Designing a minibinder against vinculin

Our target is a protein annotated as vinculin, from Chloroflexota, and the sequence we use may be just one domain of it. The site we are looking at runs along a mostly helical surface and onto neighbouring loops, mixing hydrophobic side chains with charged ones.

Here is the target: MSRLIPAAERIVRARELIQKARDLPVPAGAGKYDLTYIAQVKDLLQQARDMVKFISYQPSASAEMKNEVKKIFAEADQANQEILH

And here is the starting binder, 94 residues long: HLRRIIRIIRRGIRIIISLVIFRIRFYNNNYRANRQQPLAFLGEYVPDDDEGAQAAVRARARQIGAQGFINFLARLRQDTLDLIRGLIELLRRQ

In silico complex, binder last:
């Protein structure tokens, strides 16, 4: 059983993972079409989504916290679009 | 030229398969943990003697798990399609 990470910390970590995807260096040669690069970006963004995906279903989660989760999903989708397209 | 195209396709397919296998393994590990420890899965503490709250948390965990599986499949599909599109673009650039 892994340790529980508080919801506020999960939100911070999710945004760090999204930023890490944005900071991932674009490969020489194939650039954004490099399949390893595409997979790495999508994996980081999925890790960010997974970090926060269940917060909205917790009874203790505030409306503000649930709204932050929605923003993180939008931020991950926007990052995917801006990095890979 | 033909040999290079075949190499690109083989490597691309290998990367796509590796992503799918990794995602399935990761999801299965998390799914087993969620089924065995629904309170830890939700990050909530409920007293052991509150049977109503315990039942409610277990029911919510099952519902979230079922929706989670559907969402997992949808995202896996989309990521796989994007990788296939990337492979097609690599081939078009040859």
């Amino acid at each position: 059983m892994s340790r529980l990470i508080p919801a506020a910390e999960r939100i911070v970590r999710a945004r760090e993972l999204i930023q890490k995807a944005r900071d991932l260096p674009v490969p020489a040669g194939a650039g954004k079409y490099d399949l390893t690069y595409i997979a790495q970006v999508k994996d980081l963004l999925q890790q960010a989504r997974d970090m926060v995906k269940f917060i909205s279903y917790q009874p203790s989660a505030s409306a503000e916290m649930k709204n932050e989760v929605k923003k993180i999903f939008a931020e991950a989708d926007q990052a995917n679009q801006e990095i890979l397209h | 030229h033909l040999r290079r195209i075949i190499r690109i396709i083989r490597r691309g397919i290998r990367i796509i398969i590796s992503l799918v296998i990794f995602r399935i393994r990761f999801y299965n590990n998390n799914y087993r943990a969620n089924r065995q420890q629904p309170l830890a899965f939700l990050g909530e503490y409920v007293p052991d003697d509150d049977e109503g709250a315990q039942a409610a948390v277990r029911a919510r965990a099952r519902q979230i798990g079922a929706q989670g599986f559907i969402n997992f499949l949808a995202r896996l599909r989309q990521d796989t399609l994007d990788l296939i599109r990337g492979l097609i673009e690599l081939l078009r650039r040859q």

Every structure and outcome you will meet is a computational prediction, and none comes from an assay.

The binder starts out facing the target with two helices. From helix 1, I15, L19, F41 and E44 meet the target's L35, A39, F54 and P59, respectively. From helix 2, I64 lies against the target's F54 and Y57, D79 and D82 pair with its K42, and a run of leucines covers the area around its L35. Each round makes a mutation in the best design so far, which we will call the incumbent.

1. We begin with F41→Y, in the binder's helix 1, which scores above the starting design and becomes the incumbent. The phenylalanine rests against the target's F54. Tyrosine keeps that contact, reaches the target's Q58 and forms a hydrogen bond with its R10. The likely advantage is that the ring still covers an aromatic neighbour while the added hydroxyl suits the polar residues alongside.

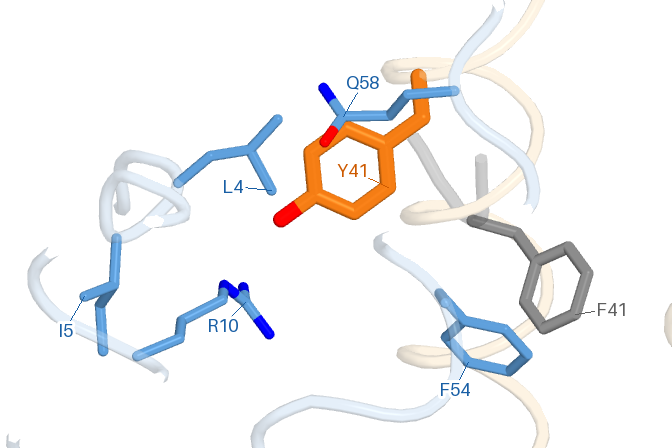
F41→Y near the target's R10, F54 and Q58, with the old binder laid onto the new pose, the old side chain in gray, the new one in orange and target residues in blue. In every panel, a dashed line is a polar contact in that particular model; the text follows the consensus of the predictions, so the two can differ.

2. In helix 2, D82→Q scores below the incumbent, so the aspartate stays. D82 forms a salt bridge with the target's K42. Glutamine is polar but neutral, so lost charge pairing is a reasonable guess, although the mutant's pose is too uncertain for us to read its contacts.

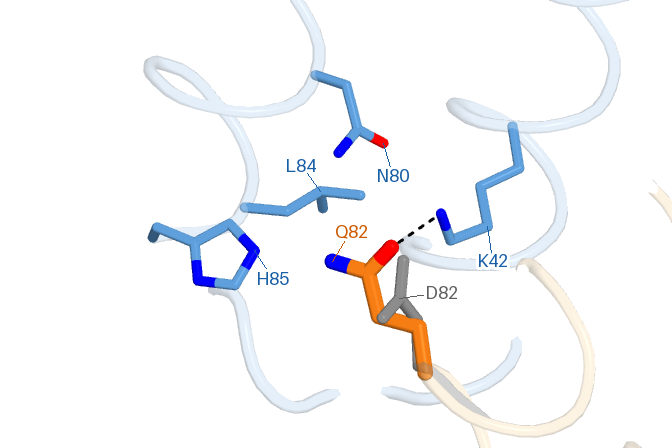
D82→Q, shown with the target's K42, N80, L84 and H85.

3. One turn back along that helix, D79→Q scores far below the incumbent and is dropped. D79 also makes a salt bridge to the target's K42, and again the glutamine variant cannot be placed reliably. Together, these rounds suggest that the lysine is best served by both acids, with the binder's D79 mattering more.

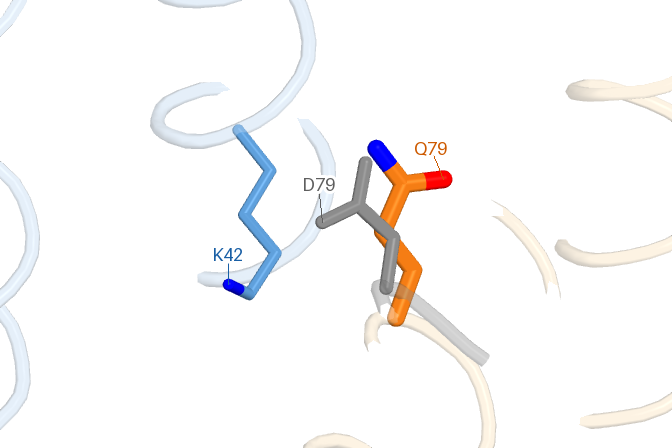
D79→Q beside the target's K42.

4. Next comes R60→Q, earlier in helix 2. It scores below the incumbent, and we keep arginine. R60 only grazes the target's Y57, and glutamine has no lasting contact with the target. So faint an interaction does little to explain the loss.

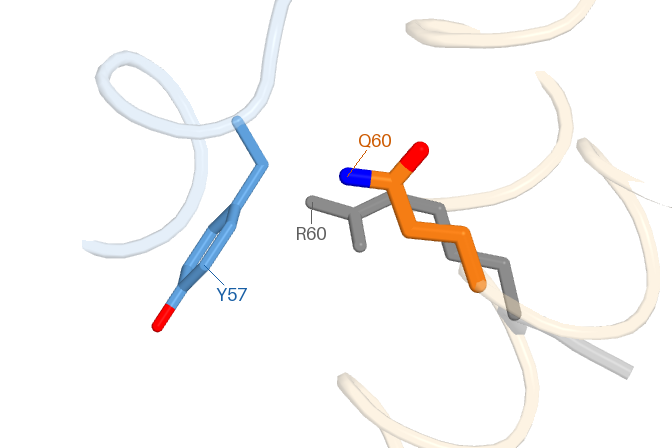
R60→Q and the target's Y57.

5. With G68→D, also in helix 2, the design scores far above the incumbent and takes its place. Glycine makes no consistent contact here, whereas aspartate lies against the target's K53 and F54 and forms a salt bridge with that lysine. Elsewhere, the binder's R23, Q37 and L90 gain contacts with the target's Q46, L4 and L35, respectively. We can infer that the new charge pair helps seat the whole interface, and replacing a flexible glycine may also steady the helix.

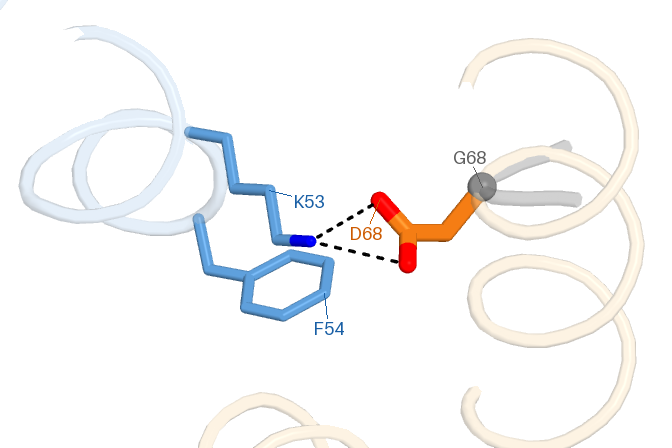
G68→D with the target's K53 and F54.

6. Back at binder position 60, R60→K scores below the incumbent, which now carries Y41 and D68, and is set aside. Lysine keeps the charge but loses the light touch on the target's Y57. A few contacts form elsewhere and others vanish, including the salt bridge from the binder's R23 to the target's D43. Since neither glutamine nor lysine matches arginine, its length or its guanidinium group may matter beyond charge alone.

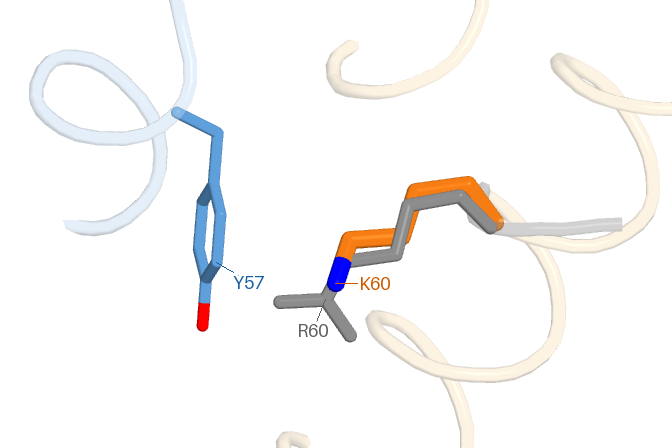
R60→K, shown with the target's Y57.

7. Late in helix 2, G86→F scores about level with the incumbent, and glycine remains. Where glycine just brushes the target's L35, phenylalanine reaches its Y33, I38 and L84. But the binder's L90 loses its contacts with the target's Y33 and L35. The ring appears to trade one piece of hydrophobic packing for another.

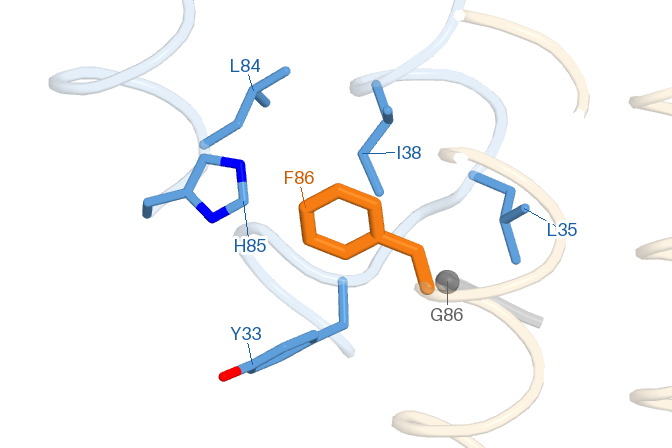
G86→F among the target's Y33, L35, I38 and L84.

8. Now a charge reversal at the end of helix 1: E44→K scores below the incumbent and is not kept. Glutamate skims the target's loop at Q58, P59 and S60, while lysine finds no stable partner. Contact with the target's L4 also passes from the binder's Q37 to its A40. The negative charge may be useful here, but we see no salt bridge to support that idea.

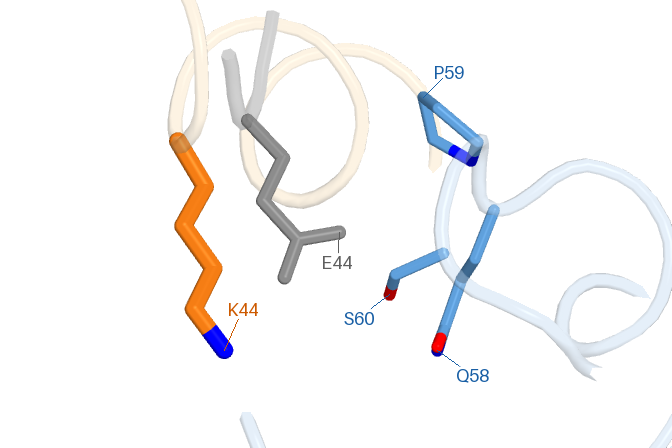
E44→K by the target's Q58, P59 and S60.

9. Near the end of helix 2, E89→L scores much the same as the incumbent, so we stay with glutamate. E89 leans on the target's Y33, and leucine does not hold that contact despite being more hydrophobic. This particular contact seems to contribute little.

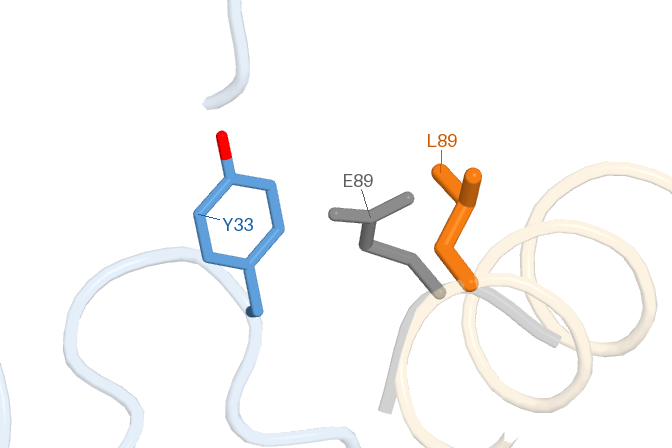
E89→L and the target's Y33.

10. Turning to the middle of helix 1, R23→S scores far below the incumbent and is discarded. Arginine forms a salt bridge with the target's D43, donates a hydrogen bond to the backbone of its K42 and lies along its Q46. Serine, short and neutral, keeps none of this. The binder shifts, and although it picks up contacts elsewhere, its N34 and I64 come away from the target's F54. R23 therefore looks like an anchor for the overall pose.

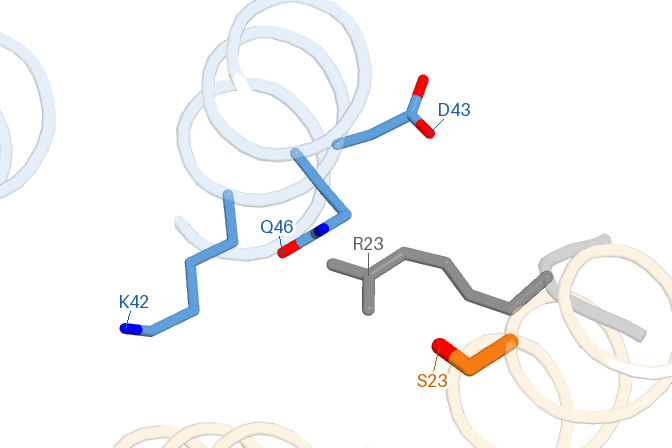
R23→S with the target's K42, D43 and Q46.

11. We return to binder position 44 with E44→N, which scores below the incumbent, leaving glutamate in place. Asparagine gives up the glancing contacts with the target's Q58, P59 and S60, and the binder's Q37 parts from the target's F54. A neutral and a positive replacement have both fallen short, which fits a preference for the acid, though the contacts do not say why.

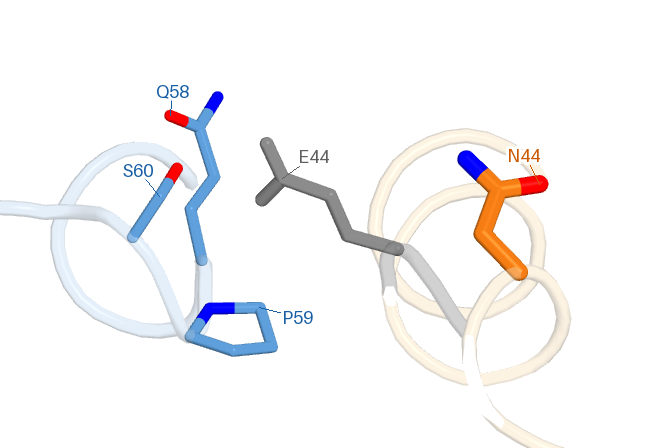
E44→N near the target's Q58, P59 and S60.

12. A turn earlier in helix 1, Y41→N scores below the incumbent, and tyrosine is retained. In the incumbent, its ring sits against the target's F54, Y57 and Q58. The asparagine variant offers only a backbone hydrogen bond to that Q58, and other packing loosens, including that of the binder's Y45 on the target's P59. Comparing phenylalanine, tyrosine and asparagine, polarity seems to help here when it comes with an aromatic ring.

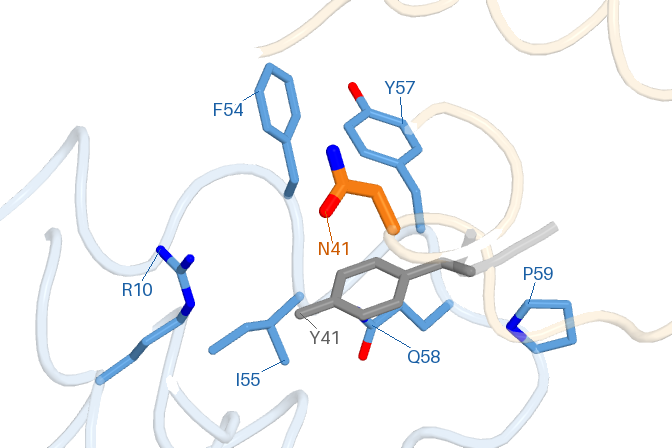
Y41→N amid the target's R10, F54, Y57, Q58 and P59.

13. With L19→F, in helix 1, the design scores above the incumbent, and we carry the mutation forward. Leucine contacts the target's A39, and phenylalanine does so while extending to its D43. The binder's A40 also gains contact with the target's L4. Alanine is small, so it plausibly leaves room for a broad ring to cover more of the target helix.

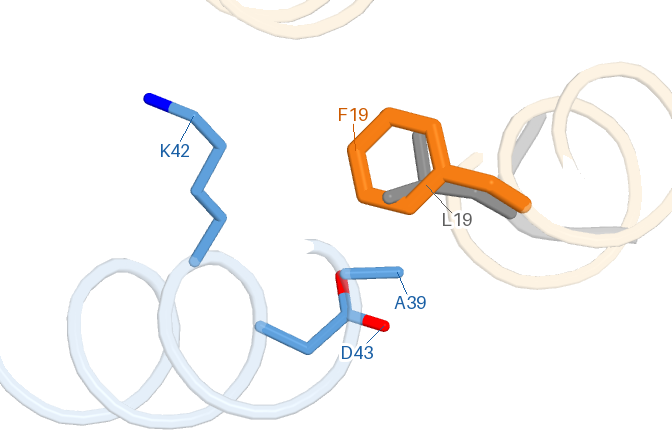
L19→F beside the target's A39, K42 and D43.

14. One turn along, F22→R scores about even with this new incumbent and is not adopted. Phenylalanine rests on the target's D43, and arginine makes a salt bridge to it instead. The binder's F19 gains contact with the target's K42, while its F26 and Y45 lose the target's Q47 and S60. The changes may cancel, or the new bridge may add little because the binder's R23 already pairs with that acid.

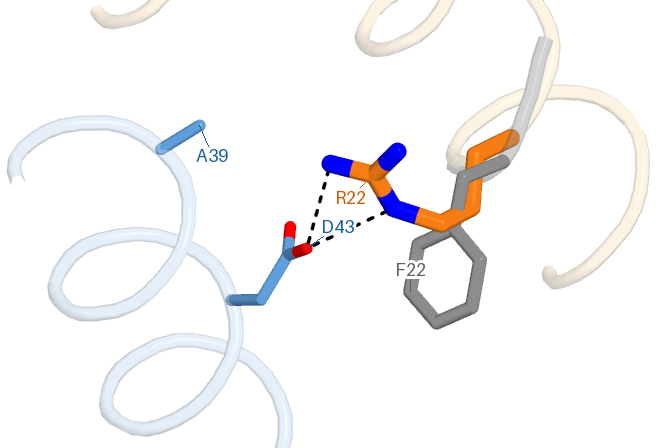
F22→R with the target's A39 and D43.

15. In helix 2, I64→M scores far below the incumbent, so isoleucine stays. I64 touches both F54 and Y57 on the target, whereas methionine keeps only Y57. The binder moves, its D68 loses the salt bridge to the target's K53, and its Q37 and A40 lose contacts too. Both side chains are hydrophobic, so shape is the likely issue: branched isoleucine may brace the aromatic pair in a way that flexible methionine cannot.

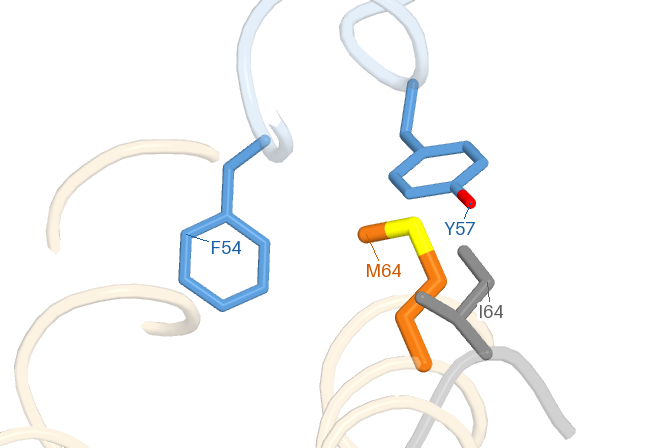
I64→M and the target's F54 and Y57.

16. In the loop between the binder's helices, Y45→D scores on a par with the incumbent, which stands. Tyrosine lies against the target's P59 and S60, and aspartate makes no persistent contact. That packing at the edge of the site appears to be dispensable.

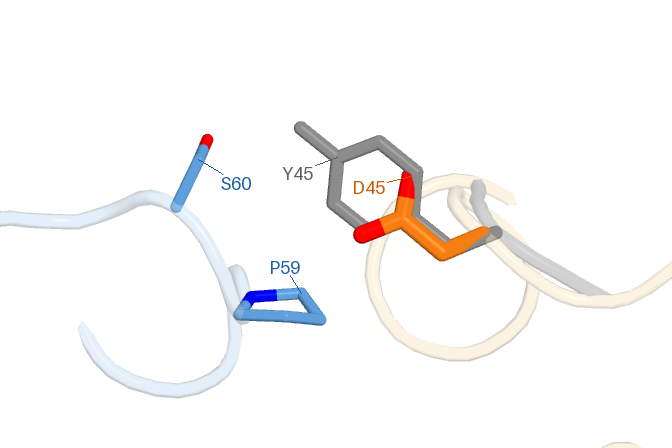
Y45→D by the target's P59 and S60.

The best design overall is therefore L19→F/F41→Y/G68→D. It scores far above the start, and its interface is predicted with confidence.

Its sequence is: HLRRIIRIIRRGIRIIISFVIFRIRFYNNNYRANRQQPLAYLGEYVPDDDEGAQAAVRARARQIGAQDFINFLARLRQDTLDLIRGLIELLRRQ

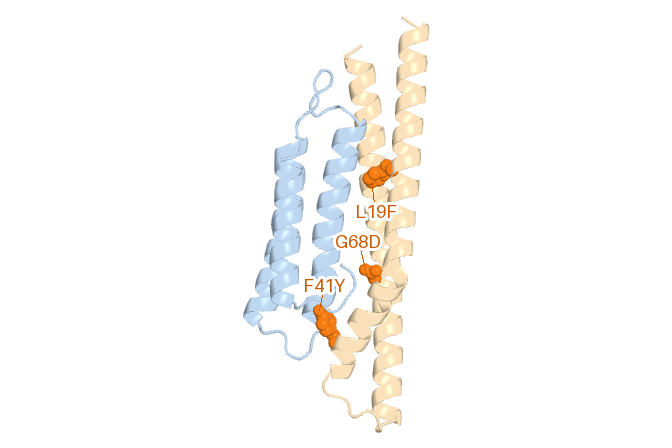
The whole final complex, with the target in pale blue, the binder in pale orange and the side chains of L19→F/F41→Y/G68→D as orange spheres.

So what does this target want from a binder? The predictions favor well-placed charge partners along its helix: aspartates at binder positions 79 and 82 for the target's K42, an aspartate at 68 for its K53, and an arginine at 23 for its D43.

They also favor packing with the appropriate shape. That means tyrosine at binder position 41 and branched isoleucine at 64 around the target's F54, and phenylalanine at 19 over its A39. The binder's I15, L83, L87 and L90 cover the target's L35 in the model, though no round tests them. Arginine at binder position 60 and glutamate at 44 are preferred over the alternatives tried, for less obvious reasons, while positions 22, 45, 86 and 89 each tolerate a very different side chain without benefit.

To preserve predicted binding, avoid neutralizing the charge partners, removing the ring at binder position 41, or assuming that a similar residue will do, such as methionine at 64 or lysine at 60.